# Side-chain swaps in an antibody Fv against ribosome recycling factor

The target was bacterial ribosome recycling factor.

Target sequence: MTEERRHQLVKQVSEKVEEARIAMRNIRQDALKDAKRMKDNKELSEDDLKRVEKEIDGLMSKMQAQIDEAFKAKEKDVLTV

Starting Fv, numbered sequentially along each chain: VH: QVQLVQSGAEVKKPGASVKVSCKASGYTFTKYEMNWVRQAPGQGLEWMGLIYAKIGRTNYAQKLQGRVTMTTDTSTSTAYMELRSLRSDDTAVYYCARLEARGPGNYWGQGTLVTVSS VL: DIQMTQSPSSLSASVGDRVTITCKASQNINDDLGWYQQKPGKAPKRLIYSAYTLQSGVPSRFSGSGSGTEFTLTISNLQPEDFATYYCQQLFFPPLTFGQGTKLEIK

Folding the sequences together gives this model.
């Protein structure tokens, strides 16, 4: 595999990572909207909504960190001779 | 090469609307979010919102909710930002930008001056 | 919404100095922070992404550190071209807010 090919693969992986991060932001937005709707329908209290929002953000933070770590590992593997 | 080219400067009166365009080239337009950022004279950078071209999903700054609409035309790789009910404090340079959180991509348009005066 | 509080708002320094600018996020943003330099009449130029990774072509006298809620931009051995306004931005979740800026002026 040529060095040019390796850098092309890193670029392709980076694009997939960015796509994954955007998808997670969309999932977060949908989850927050659903939680707000449940509060408005009195299925959740105001305190329940705040707790759920915090849990959603915590999960998204963990998943983003996992994606970032996987990318760093793959980038290193692809660029190592 | 990634390039973002914006429409030209505009002069508007209070109460009018403005629509700024941003033509993208050098990348797959639908894979990335397009951000809009403005800067009033002598002031800091203010994030206005973004649009994800693949599905048309938007996020707006709460301050601008109800006055701003962001759209795309994927056939021309062009993003649009429309700001309605203009006020004098909307006078600013408006930028489009492709911003990556964890990657090196950071691309800005040249800016579009919008002046709102009586 | 995630608020970004940047300090100081302005700073005077001499060529050759080492300066530090801080940015605090109102909640955890992992490492999803960028540092920008802006000169009058120009679009912002990003210097650092992922809190600590230099953009290509940025001099090594610029460095970033921090994670979570507190972040620092350090400029060592200040040069005449470094006198500008600096911004942080969180890129974690929308709204993708900027700090209010730090104007770095020549003493």
């Amino acid at each position: 595999m040529t060095e040019e090919r390796r850098h092309q693969l890193v670029k392709q992986v980076s694009e997939k990572v960015e796509e994954a991060r955007i998808a997670m932001r969309n999932i977060r937005q949908d989850a927050l909207k659903d939680a707000k709707r449940m509060k408005d329908n009195k299925e959740l209290s105001e305190d329940d909504l705040k707790r759920v929002e915090k849990e959603i953000d915590g999960l998204m933070s963990k998943m983003q960190a996992q994606i970032d770590e996987a990318f760093k590992a793959k980038e290193k593997d692809v660029l190592t001779v | 090469q990634v390039q973002l080219v914006q429409s030209g400067a505009e002069v508007k009166k209070p109460g009018a609307s403005v629509k700024v365009s941003c033509k993208a080239s050098g990348y797959t337009f639908t894979k990335y979010e397009m951000n809009w950022v403005r800067q009033a004279p002598g002031q800091g950078l203010e994030w206005m919102g973004l649009i994800y071209a693949k599905i048309g999903r938007t996020n707006y700054a709460q301050k601008l909710q109800g006055r701003v609409t962001m759209t795309t035309d994927t056939s021309t790789s062009t993003a649009y930002m429309e700001l309605r009910s203009l006020r004098s404090d909307d006078t600013a340079v408006y930028y489009c930008a492709r911003l990556e959180a964890r990657g090196p991509g950071n691309y800005w348009g040249q800016g579009t001056l919008v002046t709102v005066s009586s | 919404d995630i608020q970004m509080t940047q300090s100081p708002s302005s700073l005077s320094a001499s060529v050759g100095d080492r300066v530090t600018i801080t940015c605090k996020a109102s909640q955890n943003i992992n490492d999803d922070l960028g540092w920008y330099q802006q000169k009058p009449g120009k679009a912002p130029k990003r210097l650092i992404y992922s809190a600590y990774t230099l953009q290509s072509g940025v001099p090594s006298r610029f460095s970033g550190s921090g994670s979570g809620t507190e972040f620092t931009l350090t400029i060592s051995n200040l040069q005449p071209e470094d006198f500008a306004t600096y911004y942080c931005q969180q890129l974690f979740f929308p709204p993708l807010t900027f700090g209010q800026g730090t104007k770095l002026e020549i003493k």

All structures and binding effects described here came from computation, and none was measured.

## VH R57Q + VH R102N + VL D32I

The Fv bearing VH R57Q + VH R102N + VL D32I was predicted to bind less well than the starting design and was dropped. Each original residue had made a salt bridge: VH Arg57 to target Asp30, VH Arg102 to target Asp68, and VL Asp32 to target Arg21. Removing those charges probably hurt, but the mutant could not be placed reliably, and no single swap could be blamed.

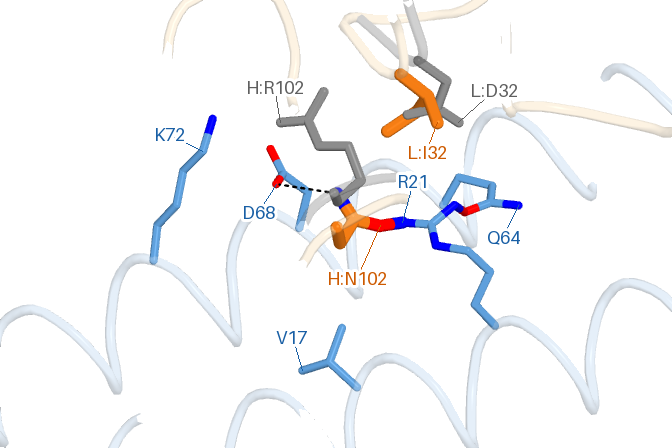
VH R102N and VL D32I near target Arg21 and Asp68, with old side chains gray, new ones orange and target residues blue. Throughout, dashed lines are the polar contacts of just the one model drawn; the text follows the consensus of the predictions, so the two can differ.

## VH E33W

For VH E33W, the prediction was much weaker binding than at the start. Glu33, in CDR-H1, had rested against target Ile22 and paired with target Arg25. The indole's position was uncertain, but it could not replace that salt bridge and may have been too bulky.

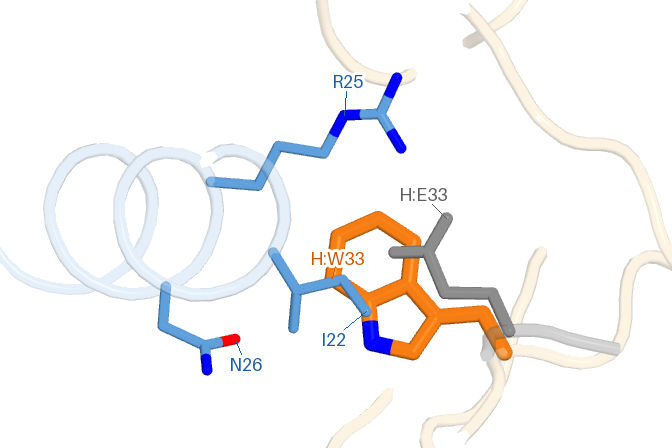
VH E33W beside target Ile22, Arg25 and Asn26.

## VH R102A

The VH R102A swap was about neutral for predicted affinity, so the starting design stayed. Arg102, in CDR-H3, had leaned on target Arg21 and paired with Asp68, while lying near the target's like-charged Lys72. Alanine only grazed this surface, and VL Pro94 picked up a contact with target Arg25. Arginine's attraction and repulsion may have roughly cancelled.

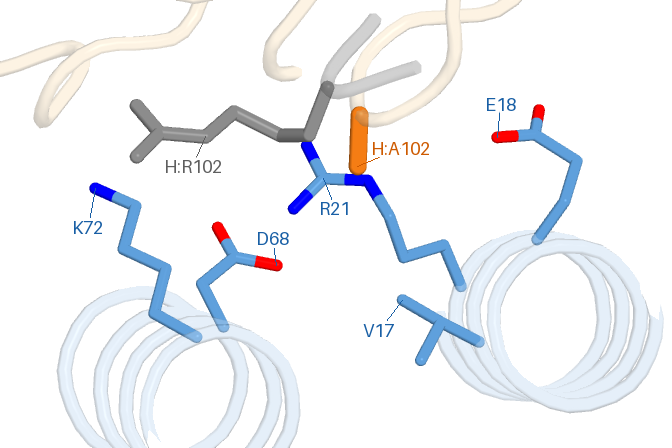
VH R102A with target Arg21, Asp68 and Lys72.

## VH E33K

Modeling suggested that VH E33K greatly loosened binding relative to the starting design. No dependable pose emerged, but lysine put a positive charge where glutamate had paired with target Arg25. Since tryptophan also fared badly, the lost carboxylate was the simplest common explanation.

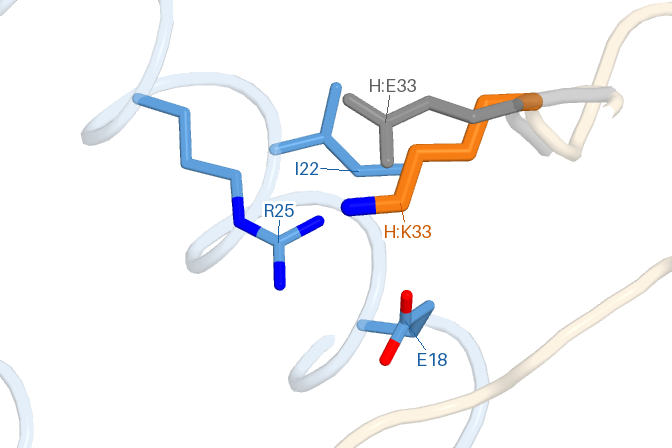
VH E33K laid onto the earlier design's pose, near target Glu18, Ile22 and Arg25.

## VH A101P + VL L91D + VL F92L

Predicted binding placed VH A101P + VL L91D + VL F92L above the starting design, making this the best design so far. VH Pro101 settled against target Arg21, which alanine had only brushed. In CDR-L3, Asp91 kept the backbone hydrogen bond to target Arg25 and added one to Arg21. VL Leu92 stayed against target Gln64, gave up phenylalanine's contact with Ser61, and made its own backbone bond to target Arg25.

Nearby, VL Phe93 and Pro94 gained packing against target Ser61 and Arg25, respectively, although VH Asn59 and VL Asn28 lost hydrogen bonds. A stiffer CDR-H3 and an extra acid near the target's arginines could both have helped, but the swaps were not tested separately.

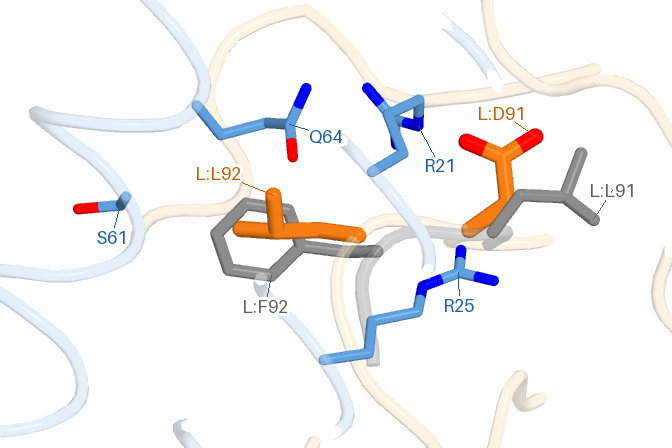
VL L91D and VL F92L with target Arg21, Arg25, Ser61 and Gln64.

## VH R102Y

With VH R102Y built in, the Fv was expected to be about as tight a partner as the best design so far, and the swap was not kept. Tyrosine lay against target Arg21, Asp68 and Lys72, trading the Asp68 salt bridge for packing without charge repulsion. VL Asp31 also gained a salt bridge to target Lys72. As with alanine, the position appeared tolerant.

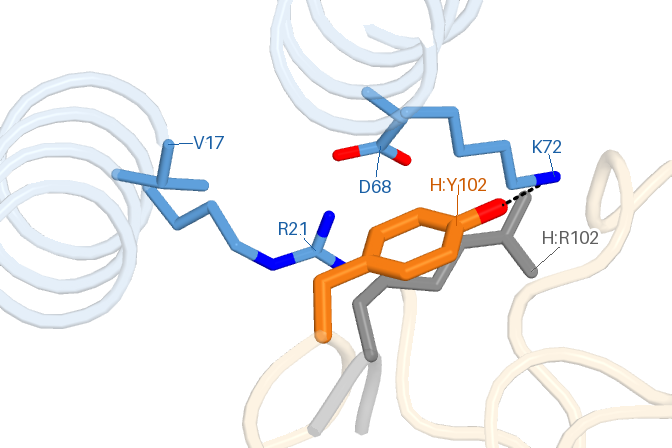
VH R102Y among target Arg21, Asp68 and Lys72.

## VL F93W

The mutant carrying VL F93W was predicted to hold the target less well than the best design so far. Phe93, in CDR-L3, had nestled among target Arg28, Asp57, Met60 and Ser61. Tryptophan kept Arg28 and Met60 but left the others for target Met24 and Arg25, suggesting that the larger ring fitted this patch less comfortably.

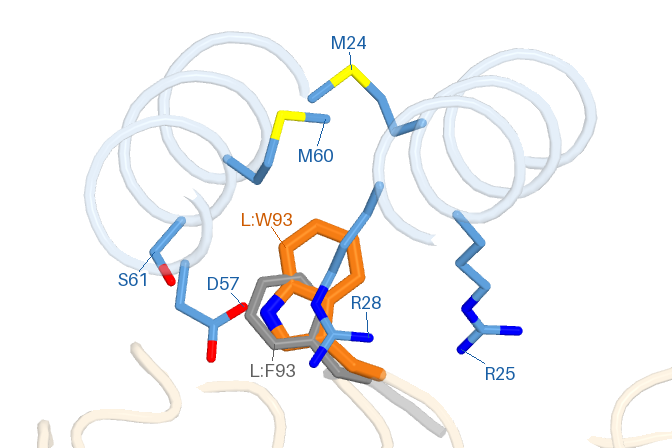
VL F93W with target Met24, Arg25, Arg28, Asp57, Met60 and Ser61.

## VH Y32D

The computed verdict on VH Y32D was little change from the best design so far, so tyrosine stayed. Its ring, in CDR-H1, had rested on target Glu18, whereas aspartate set a like charge beside that residue. Hydrogen bonds from VH Arg57 to target Gln29 and from VL Asp91 to target Arg21 also disappeared. These contacts did not explain the neutral result.

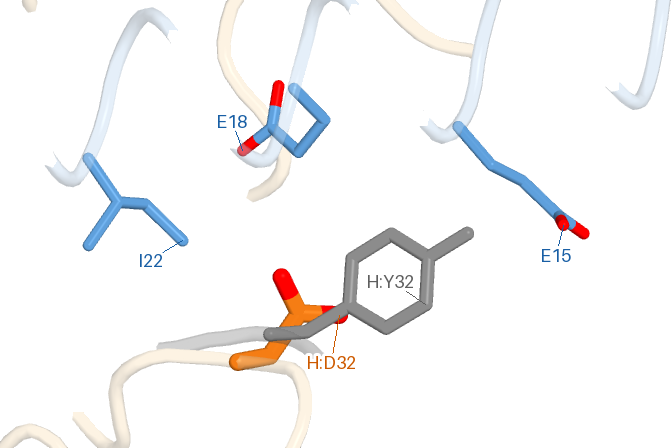
VH Y32D near target Glu15, Glu18 and Ile22.

## VH E100S

The VH E100S swap enhanced predicted affinity and joined the best design so far. Glu100, in CDR-H3, had made only glancing contact with target Glu18, but serine hydrogen-bonded to it. A small neutral donor probably suited that carboxylate better than another acid did.

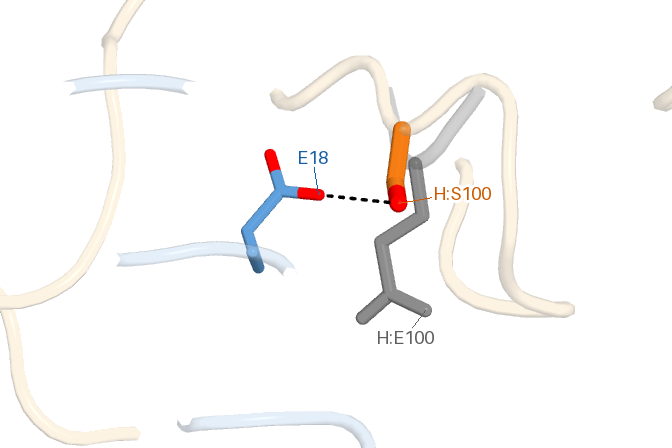
VH E100S beside target Glu18.

## VL N30T

The modeled complex indicated that VL N30T loosened binding relative to the best design so far. Asn30, in CDR-L1, had hydrogen-bonded to the backbone of target Ser61. Threonine scarcely reached that serine, and VL Phe93 lost its contact there too. The shorter, branched side chain apparently could not stand in for the amide.

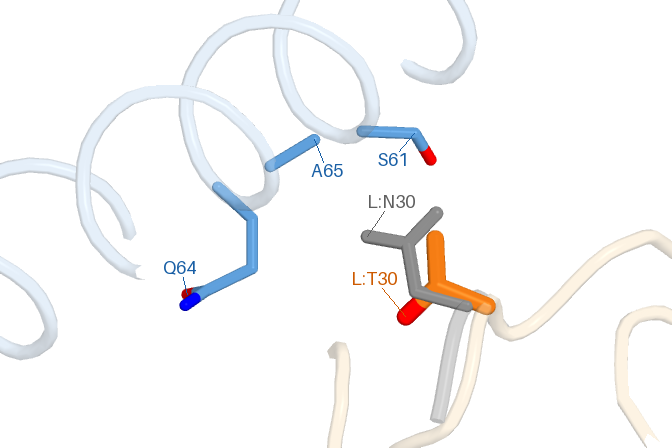
VL N30T with target Ser61, Gln64 and Ala65.

## VL F93W on the VH Ser100 background

Tried with VH Ser100 present, VL F93W again fell below the best design so far in predicted binding. This time tryptophan touched the same target residues as phenylalanine: Arg28, Asp57, Met60 and Ser61. Elsewhere, VH Arg57 lost a hydrogen bond to the backbone of target Asn26. The earlier ring shift therefore could not account for both results, and the local contacts left the preference for phenylalanine unexplained.

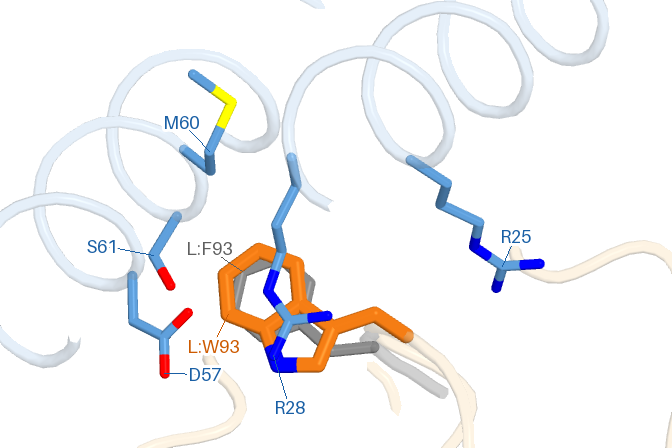
VL F93W among target Arg28, Asp57, Met60 and Ser61.

## VH I55D + VL D31K + VL T53N

Engineering in VH I55D + VL D31K + VL T53N gave a partner predicted to roughly match the best design so far, and none of these swaps was retained. VH Ile55 had skimmed target Asn26, VL Asp31 had skimmed target Lys72, and VL Thr53 had no lasting contact. None of the replacements engaged the target steadily. VL Tyr52 lost its hydrogen bond to target Lys72, while VH Lys31 gained packing against target Glu15. The swapped positions seemed too peripheral to matter much.

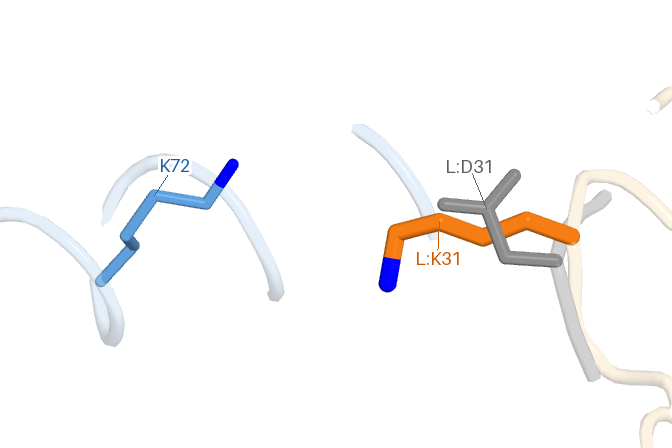
VL D31K near target Lys72.

## VH P104Y

The Fv bearing VH P104Y was predicted to bind better than the best design so far and took its place. Proline, in CDR-H3, had made no persistent contact. Tyrosine reached a helical patch of target Val13, Ser14, Val17 and Glu75, and hydrogen-bonded to that glutamate. Its chemistry seemed well matched, with a ring to cover the valines and a hydroxyl for the acid.

CDR-H1 also engaged further: Lys31 and Tyr32 met target Glu15, and Tyr32 hydrogen-bonded to target Ser14. VH Arg102 lost its packing against target Asp68 but escaped the target's like-charged Arg21 and Lys72.

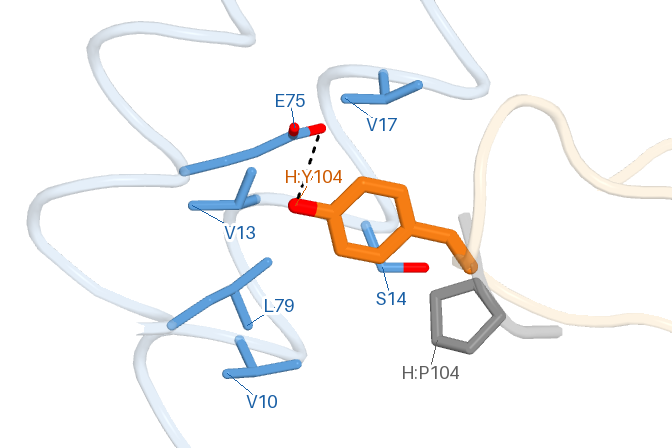
VH P104Y, with the old binder laid onto the new pose, near target Val13, Ser14, Val17 and Glu75.

## VH Y104E

For VH Y104E, computed binding was far weaker than for the best design so far. Glutamate held none of tyrosine's contacts. The hydrogen bonds from VH Tyr32 to target Ser14, and from VH Ser100 and the VH Glu33 backbone to target Glu18, went as well. An acid was presumably a poor cover for valines and an unwelcome neighbor for target Glu75.

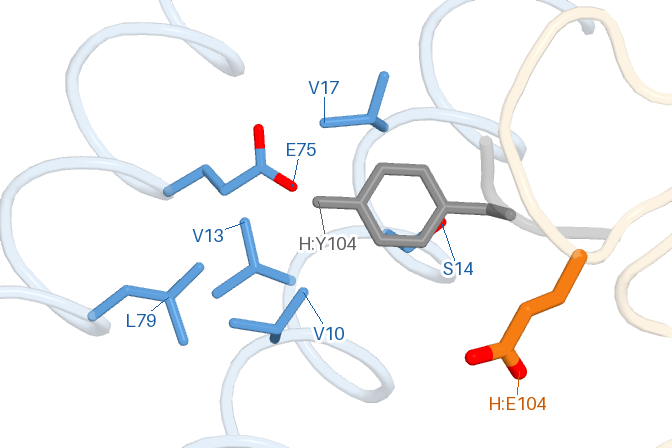
VH Y104E with target Val13, Ser14, Val17 and Glu75.

## VH R98E

The VH R98E swap reduced predicted affinity relative to the best design so far. Arg98, at the base of CDR-H3, had only brushed target Ser14, and glutamate made no stable contact. However, VH Lys31 and Tyr32 lost their hold on the target's Ser14 and Glu15 stretch, even as VL Tyr52 regained its bond to target Lys72. The arginine may have worked indirectly, by supporting CDR-H1.

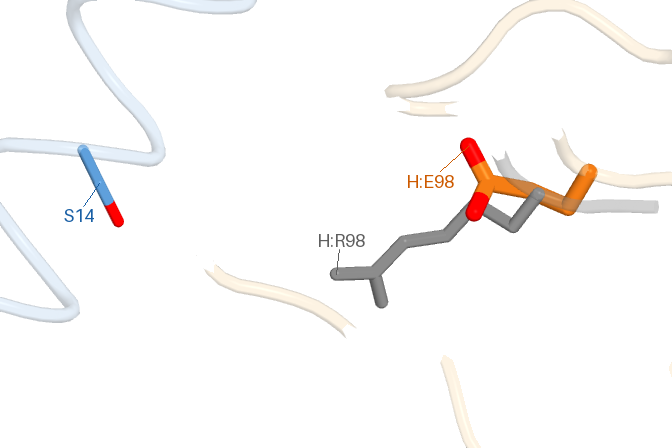
VH R98E near target Ser14.

## VL Q27I

In the model, VL Q27I loosened binding sharply compared with the best design so far. Gln27, in CDR-L1, had hydrogen-bonded to target Asp57, which isoleucine's side chain could not do, and the contact lapsed. VL Asn30 also exchanged packing for a hydrogen bond at target Ser61. Losing the bond to Asp57 plausibly contributed, though it hardly explained so large a drop.

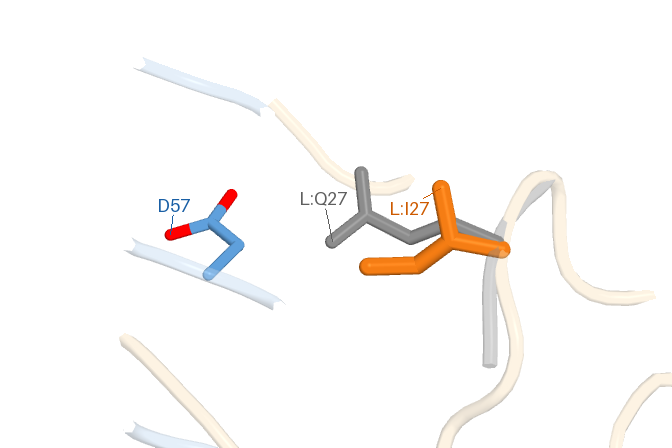
VL Q27I beside target Asp57.

## VL D32Y

Predicted binding put VL D32Y far below the best design so far. Asp32, in CDR-L1, had paired with target Arg21 despite the nearby target Asp68. Tyrosine hydrogen-bonded to target Gln64 and Asp68 but gave up that salt bridge. Across the interface, VH Glu33 lost its backbone bond to target Glu18, VH Pro101 its packing against target Val17, and VH Arg102 its salt bridge to target Glu75. The new bonds apparently could not repay the lost charge pair and the wider disturbance.

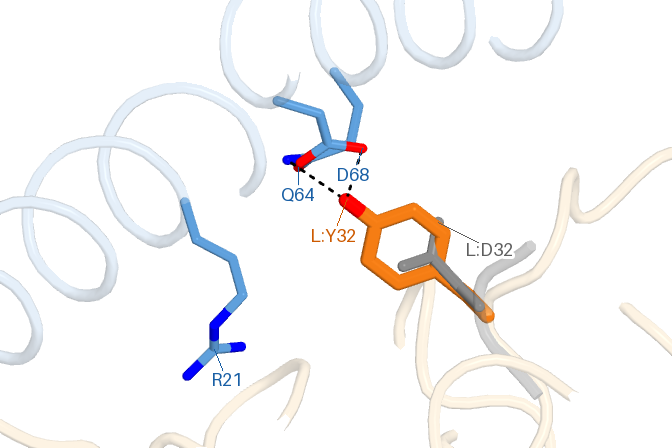
VL D32Y with target Arg21, Gln64 and Asp68.

## VH E100S + VH A101P + VH P104Y + VL L91D + VL F92L

The best design overall carried VH E100S + VH A101P + VH P104Y + VL L91D + VL F92L. It was predicted to bind far better than the starting Fv, with a confidently modeled interface.

Final sequence: VH: QVQLVQSGAEVKKPGASVKVSCKASGYTFTKYEMNWVRQAPGQGLEWMGLIYAKIGRTNYAQKLQGRVTMTTDTSTSTAYMELRSLRSDDTAVYYCARLSPRGYGNYWGQGTLVTVSS VL: DIQMTQSPSSLSASVGDRVTITCKASQNINDDLGWYQQKPGKAPKRLIYSAYTLQSGVPSRFSGSGSGTEFTLTISNLQPEDFATYYCQQDLFPPLTFGQGTKLEIK

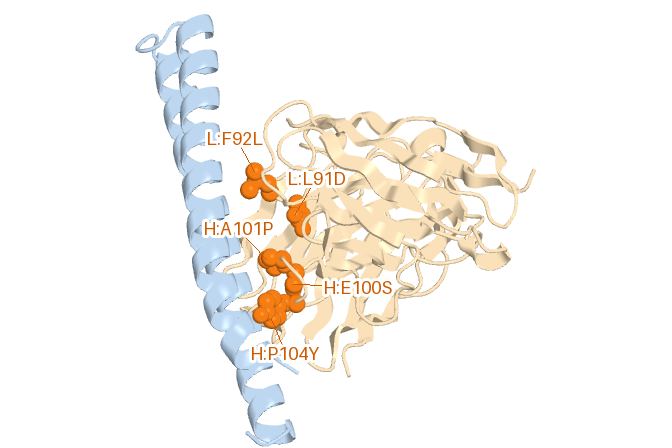
The whole final complex, with the target pale blue, the binder pale orange and side chains that differ from the start as orange spheres.

## What the predictions favored

The predictions favored acids facing the target's central arginines: VH Glu33 for Arg25, and VL Asp32 for Arg21. VL Asp91 also paired with target Arg21 in the final model, though its benefit was seen only together with VH Pro101 and VL Leu92. Several target acids were well served by neutral hydrogen-bonding partners, with VH Ser100 at Glu18, VL Gln27 at Asp57 and VH Tyr104 at Glu75. That tyrosine also covered target Val13 and Val17. Around target Met60 and Ser61, the models preferred phenylalanine at VL 93 and asparagine at VL 30.

The predictions argued against replacing VH Glu33 or VL Asp32, placing an acid at VH 98, 100 or 104, putting isoleucine at VL 27, or enlarging VL Phe93 to tryptophan. VH 32 and VH 102 tolerated the swaps tried singly, but both were tested before VH Tyr104 altered their contacts, so that freedom may not extend to the final design.